# Nanobody interface replacements against a Psychrobacter LysR regulator

The target was a LysR family transcriptional regulator from Psychrobacter.

Target sequence: MLDELIKIDIKTLRSFMAIVECQGVTAAQSRLNVTTSVISGHLTHLEDRLGMTLCHRGRAGFKLTEDGAAVYEACLSFTEAVASFQHQLHYIRQLDSVRGGHIRLCLIDQMPTLFL

Starting nanobody, numbered sequentially rather than by an antibody scheme: QVQLVESGGGPVEAGGSLRLSCAASGRNINLYAFAWFRQAPGKEREFLSVLRWSDGSTSIADSVKGRFTMSRDPAKITVYLQMNGLKPEDTAVYYCAAALGLVDRDNYDSKTFRDWGQGTQVTVSS

Co-folded model of the target and the binder:
């Protein structure tokens, strides 16, 4: 499972989510602080990897395909799961700080257990 | 992904009026379209109306055009269905639903809406 996740380039997911939330590649540029060329490349790479077309330009501007809407909803679920995981790690770090950092030292490197 | 809670249903006499409410919560509400459906016993869910949150634009099914109106209150993050001239055949469970509003759709099929409320019963007595 994690090996499959490592194959997904998170930058391309981040760019796609920004395109949707800002409703266009040009609009996403300031949010991501990269060129439209970079953002368009990320979208193309993601589409190639998924074998899907996610976006197109319609007469009323930026539009999603049905696949694009489904992938965006999956991205929302993914970010919620990551946020939950990060919250659990922050809670563990707070417990480690209360216990004087013992857990952190055991997980990160082989420093002496004397800390702080 | 949007949580939806309907309210305002209940019994009403034929010719009467009701206003249904659907309170929405979640992130990125402005990307969503909100719809009203209804389901009478033994029937398929029927599309009634849709509102795109970003600009408030609406579309109403021909079957209820002139009697039903959809609107929103941006401050309360709520959509409404105003139902006038109610008939016994309007008796159904009324559902609020949400989908991403950036997709061009010619038809509003219940299968394209991913977030649903639990529904509110409307009963029109003759």
């Amino acid at each position: 499972m994690l090996d499959e996740l490592i194959k997904i380039d998170i930058k391309t997911l981040r760019s796609f989510m920004a395109i949707v939330e800002c409703q266009g590649v040009t609009a996403a540029q300031s949010r991501l602080n990269v060129t439209t060329s970079v953002i368009s490349g990320h979208l193309t790479h993601l589409e190639d990897r998924l074998g899907m077309t996610l976006c197109h330009r319609g007469r009323a501007g930026f539009k999603l395909t049905e696949d694009g809407a489904a992938v965006y909803e999956a991205c929302l679920s993914f970010t919620e799961a990551v946020a939950s995981f990060q919250h659990q790690l922050h809670y563990i770090r707070q417990l480690d700080s209360v216990r004087g950092g013992h857990i952190r030292l055991c997980l990160i490197d082989q420093m002496p257990t004397l800390f702080l | 992904q949007v949580q939806l809670v309907e309210s305002g249903g209940g019994p009403v006499e034929a010719g009467g009026s009701l206003r249904l409410s659907c309170a929405a919560s979640g992130r990125n509400i402005n990307l969503y379209a909100f719809a009203w459906f209804r389901q009478a016993p033994g029937k398929e869910r029927e599309f009634l109306s849709v509102l795109r949150w970003s600009d408030g634009s609406t579309s109403i099914a021909d079957s209820v055009k002139g009697r039903f109106t959809m609107s929103r209150d941006p401050a309360k993050i709520t959509v409404y269905l105003q139902m006038n001239g109610l008939k016994p055949e309007d008796t159904a469970v009324y559902y609020c639903a949400a989908a991403l509003g950036l997709v061009d759709r010619d038809n509003y099929d219940s299968k394209t809406f991913r977030d649903w409320g639990q529904g509110t019963q409307v009963t029109v007595s003759s």

Every structure and binding outcome here came from prediction, and none was measured.

## CDR3 and the target strand around Leu64

The first design, V103K in the nanobody's CDR3, was predicted to bind far worse than the starting sequence, which stayed as the baseline. Val103 had rested against target Leu64, Thr65 and Glu66, whereas the lysine variant could not be placed reliably. A lysine near a glutamate can look attractive, but this spot probably suited a compact, nonpolar side chain better than a long, charged one.

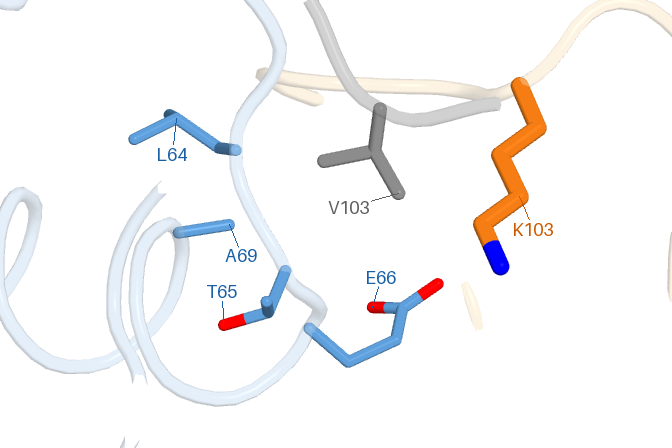
V103K laid onto the baseline pose near target Leu64, Thr65, Glu66 and Ala69, with the old side chain gray, the new one orange and target residues blue. Each close-up shows one of several predicted models, with close polar atoms joined by dashes; the discussion ignores those that don't recur across predictions.

D104E/K111R, also in CDR3, was predicted to bind worse. Binder Asp104 had formed a salt bridge with target Lys63, while binder Lys111 had no steady partner. Both replacements preserved charge, so side-chain length or shape may have mattered, but there was no dependable pose in which to check.

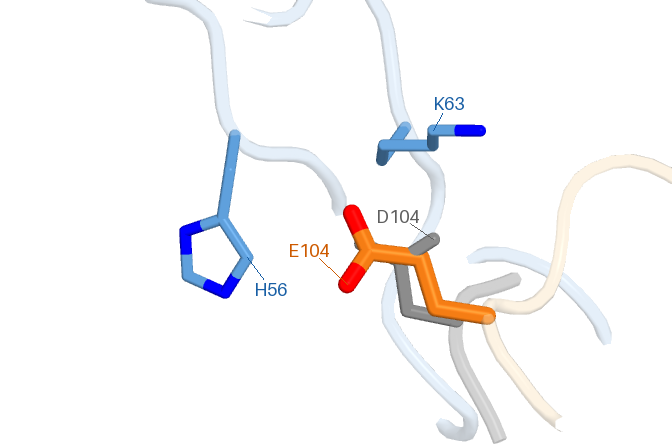
D104E beside target His56 and Lys63.

With L102P/R105N, predicted binding was far worse. Binder Leu102 had lain against target Gln23, Phe62 and Leu64, with a backbone-to-backbone hydrogen bond to Leu64, and binder Arg105 had made a salt bridge to target Glu66. The variant found no convincing pose. Proline restricts the backbone and lacks an amide hydrogen, and asparagine has no positive charge, so either replacement could have done the damage.

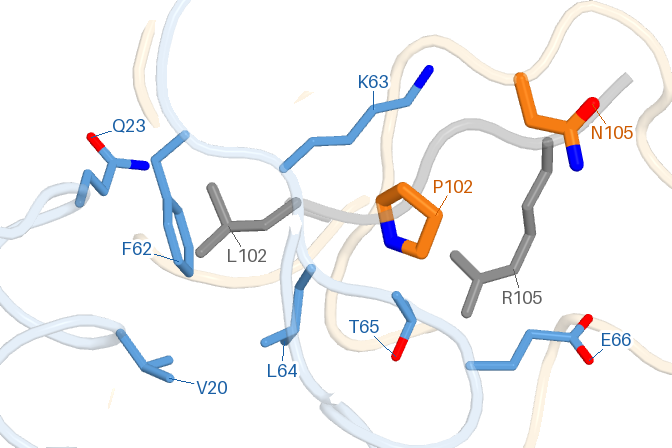
L102P/R105N with target Gln23 and the stretch from Phe62 to Glu66.

V103L/R105N was predicted to bind worse than the baseline. It again removed the salt bridge to target Glu66, and it put a larger side chain where valine had met target Leu64, Thr65 and Glu66. Its placement was uncertain, and any crowding by leucine could not be separated from the loss of charge.

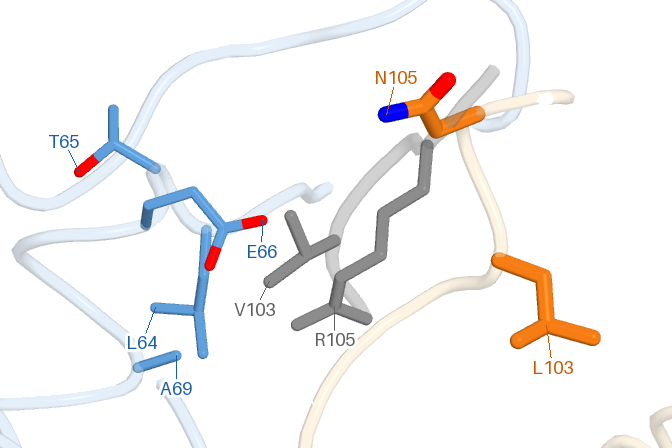
V103L/R105N laid onto the baseline pose near target Leu64, Thr65, Glu66 and Ala69.

For L102T/F113Y, the prediction was worse binding. Binder Phe113 had made no lasting contact, which made the loss of Leu102's packing the more obvious suspect. Threonine is shorter and branches next to the backbone, perhaps a poor fit along the target strand, although no trustworthy pose emerged to show this.

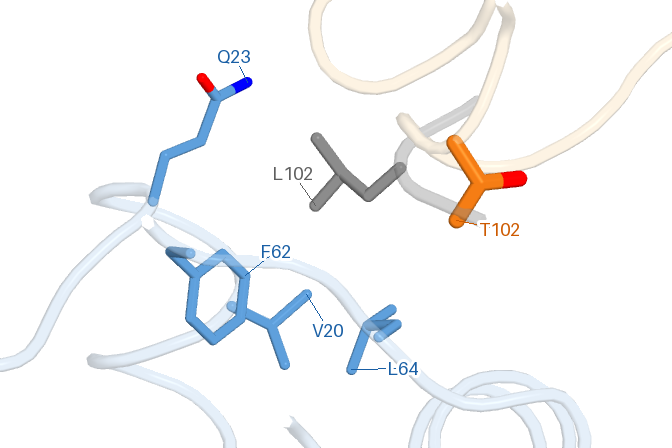
L102T among target Val20, Gln23, Phe62 and Leu64.

L102N/K111R was predicted to bind better, and both replacements entered the baseline. Binder Asn102 kept the backbone bond to target Leu64, packed against Gln23 and Lys63, and added hydrogen bonds to Gln23 and the backbone of Phe62. Asparagine is close to leucine in shape, and its amide apparently satisfied polar groups that leucine could only cover.

Nearby, binder Asp104 lost its salt bridge to target Lys63 but gained a backbone bond with Leu64, and binder Arg105 settled against target Glu66. The new Arg111 had no steady contact, so the structure pointed to Asn102, though neither replacement was tested alone.

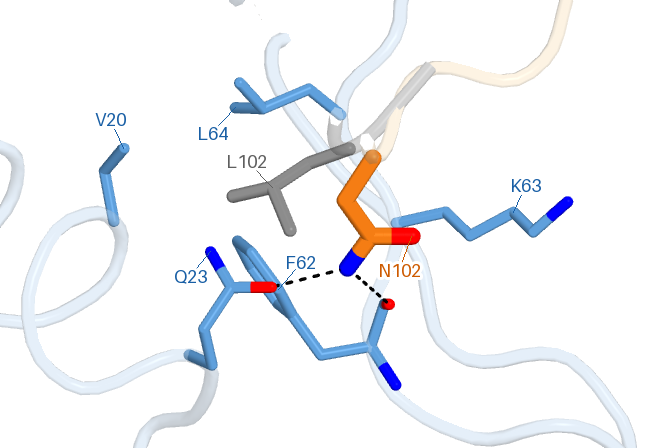
L102N with target Val20, Gln23, Phe62, Lys63 and Leu64.

On that new baseline, N102W/R114G was predicted to bind far worse. It gave up the side-chain hydrogen bonds of Asn102 along with the packing of binder Arg114 against target Glu73, and no reliable complex resulted. Tryptophan may have been too bulky beside the strand, and glycine may have loosened the loop.

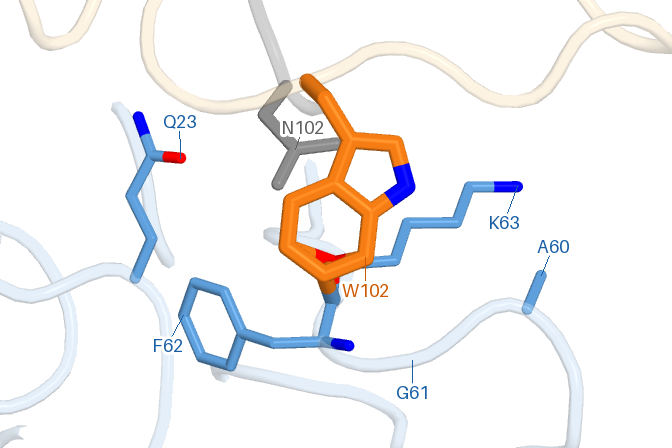
N102W near target Gln23, Ala60, Gly61, Phe62 and Lys63.

## CDR1 and the target surface around Glu21 and Tyr72

The single CDR1 replacement L31N made predicted binding far worse. Binder Leu31 had nestled against target Glu21, Gln23 and Tyr72, and without it the nanobody had no well-defined pose. The same leucine-to-asparagine swap had been part of a gain at position 102, but here nonpolar packing seemed to matter. Even polar target residues offer carbon surfaces for a leucine to cover.

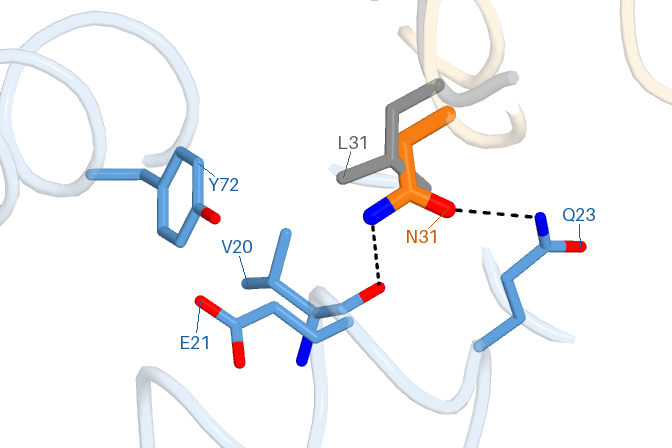
L31N facing target Val20, Glu21, Gln23 and Tyr72.

L31T/Y32L was predicted to bind worse. Of Leu31's target partners, the smaller Thr31 reached only Glu21, and Leu32 could not replace the hydrogen bond from binder Tyr32 to target Glu73. Elsewhere, binder Gln1 lost its hydrogen bond to target Ser77, and binder Arg52 came near the likewise positive target Lys63. New packing of binder Val103 on target Ala69 and the easing of a repulsion near Glu73 evidently did not compensate.

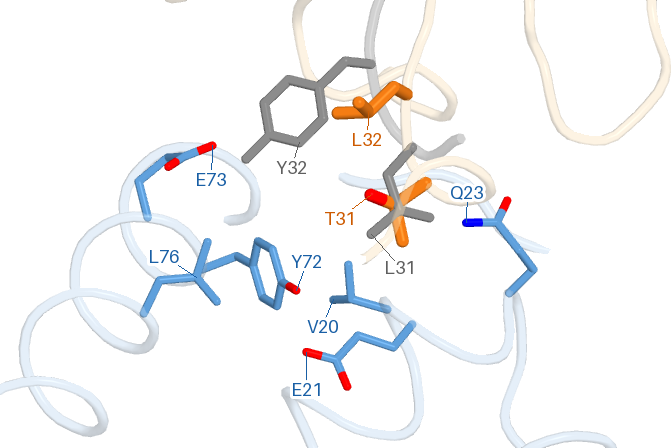
L31T/Y32L with target Glu21, Gln23, Tyr72, Glu73 and Leu76.

## The flanks of CDR3 and the target helix bearing Glu73

Back in CDR3, A99M/D109S gave a design predicted to bind worse. Neither position touched the target consistently before or after, so the contacts did not explain the result.

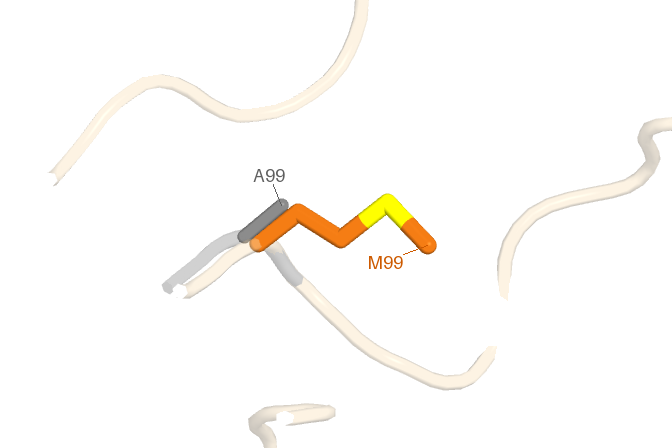
A99M, with no target residue close enough to be drawn.

D115Y, made alone, was predicted to bind better and was carried forward. Binder Asp115 had held a negative charge close to target Glu73. Tyr115 instead packed against that glutamate and hydrogen-bonded to it, while binder Gln1 picked up contact with target Leu76. The gain belonged to this replacement, most likely because it turned a repulsion into a favorable contact.

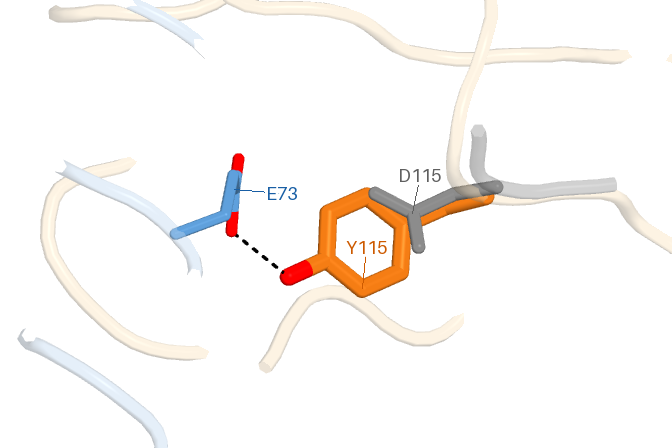
D115Y next to target Glu73.

Against the Tyr115 baseline, L100M/D104Q was predicted to bind worse. Binder Met100 still touched target Ala69 and Tyr72 but lacked leucine's contact with Glu73. Binder Gln104 retained the backbone bond to target Leu64 and stopped packing against Lys63, which now lay close to binder Arg52. Removing a negative charge near those positive groups may have hurt, as may methionine's greater flexibility.

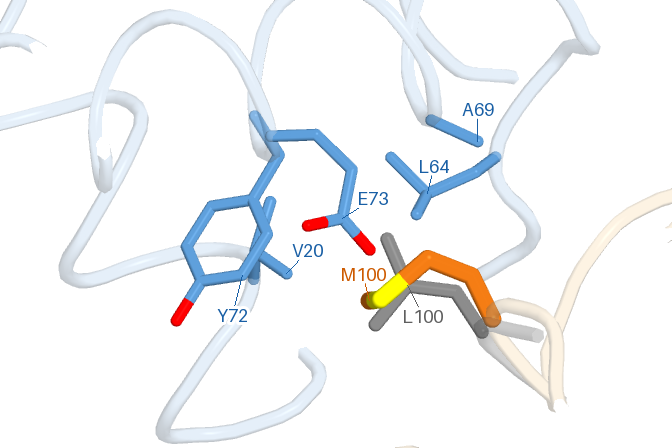
L100M among target Val20, Leu64, Ala69, Tyr72 and Glu73.

The D109P/R114Y design was predicted to bind better and became the baseline. Binder Arg114 had by then been both packing against target Glu73 and forming a salt bridge with it. Tyr114 gave up the charge pair and lay across target Ala70 and Glu73, suggesting that a flat ring suited this helix face. Binder Gln1 gained packing and a hydrogen bond with target Glu80, while binder Leu100 lost touch with Glu73. Pro109 had no steady target contact but might have stiffened the loop, so the credit stayed with the pair.

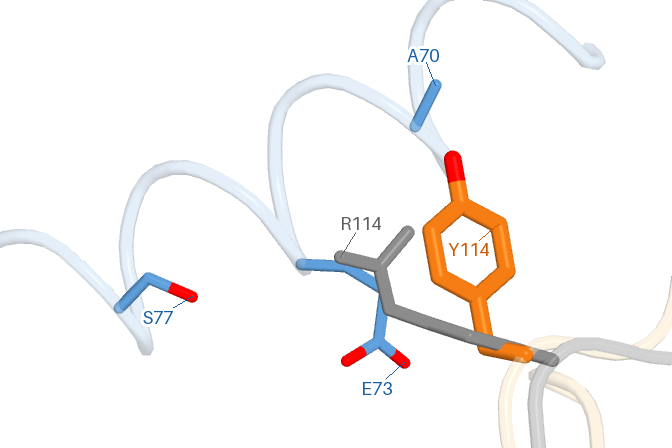
R114Y beside target Ala70, Glu73 and Ser77.

## Around target Glu66, Tyr72 and Leu76

Predicted binding was worse for D104E/T112L. Binder Glu104 kept the backbone bond to target Leu64, and Leu112 leaned on target Glu66, which threonine had only grazed. Binder Arg111 also gained a salt bridge to Glu66, and binder Asn102 added contacts with target Phe62 and Lys63. These gains did not account for the outcome, a reminder that a busier interface need not be a better one.

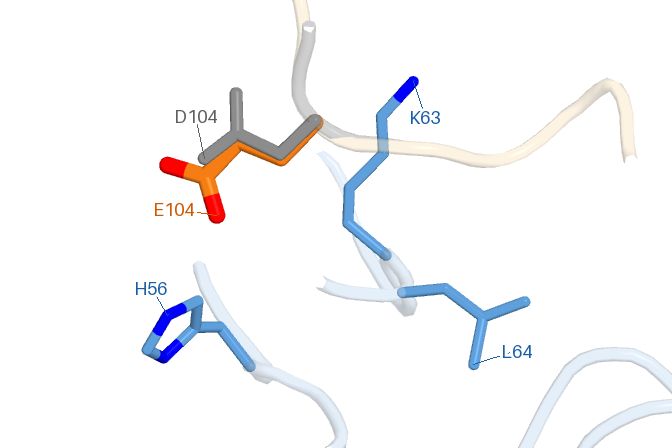
D104E with target His56, Lys63 and Leu64.

R27S/L100Q, spanning CDR1 and CDR3, was predicted to bind far worse. Binder Arg27 had only brushed target Leu76, whereas Leu100 had sat against target Leu64, Ala69 and Tyr72. The variant had no credible pose. A polar amide on that hydrophobic patch was the likelier cause, although the replacements were not separated.

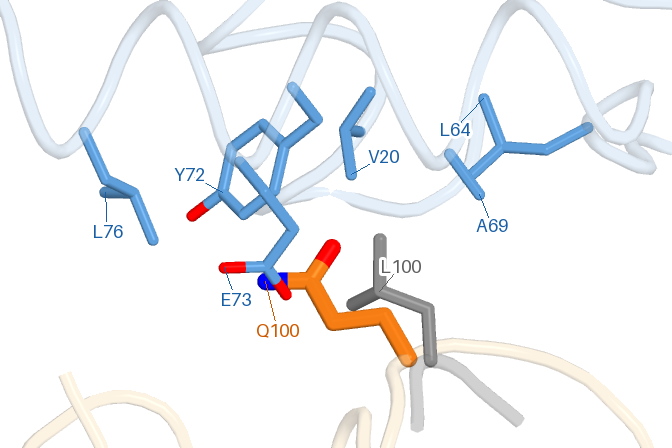
L100Q laid onto the baseline pose among target Val20, Leu64, Ala69, Tyr72, Glu73 and Leu76.

With R27Q/Y115W, the nanobody was predicted to bind worse. Binder Trp115 reproduced tyrosine's packing and hydrogen bond with target Glu73. Binder Gln27 lost arginine's marginal touch on target Leu76, and binder Gln1 no longer packed against target Glu80. Such small differences left the cause unclear.

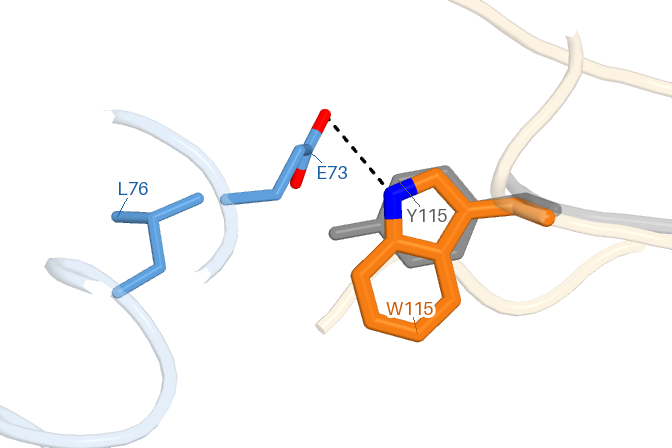
Y115W near target Glu73 and Leu76.

## The interface as a whole

The best design carried L102N/D109P/K111R/R114Y/D115Y. It was predicted to bind far better than the starting nanobody, with moderate confidence in the modelled interface.

Final sequence: QVQLVESGGGPVEAGGSLRLSCAASGRNINLYAFAWFRQAPGKEREFLSVLRWSDGSTSIADSVKGRFTMSRDPAKITVYLQMNGLKPEDTAVYYCAAALGNVDRDNYPSRTFYYWGQGTQVTVSS

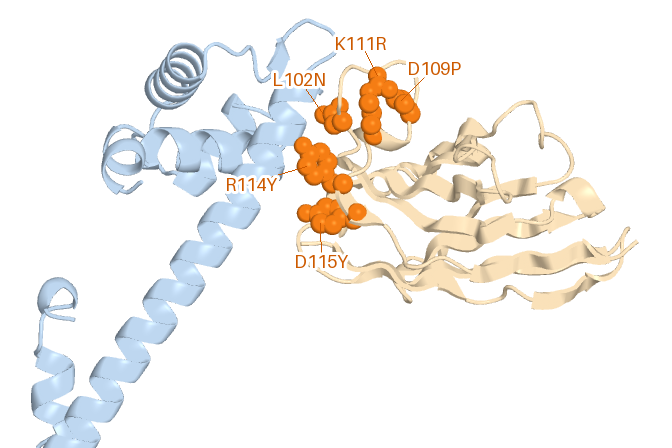
The final complex, with the target pale blue, the binder pale orange and side chains that differ from the start as orange spheres.

Along the target strand, the predictions favored a CDR3 that paired its backbone with Leu64 through binder positions 102 and 104. Asparagine was the preferred side chain at 102, reaching target Gln23 and the Phe62 backbone, while designs with proline, threonine or tryptophan there fell behind. Next to it, they favored keeping a compact Val103, a short, acidic Asp104 and a positive Arg105 opposite target Glu66.

On the helices, the predictions favored nonpolar leucines at binder positions 31 and 100, and tyrosines at 32, 114 and 115 to surround target Glu73 with rings and hydrogen bonds. Binder Gln1 extended that edge to target Glu80.

The clearest things to avoid for predicted binding, each tested alone, were lysine at binder position 103, asparagine at 31 and aspartate at 115 beside target Glu73. The other preferences came from paired replacements and were less certain, especially Pro109 and Arg111, which were carried along without steady target contacts in the final design.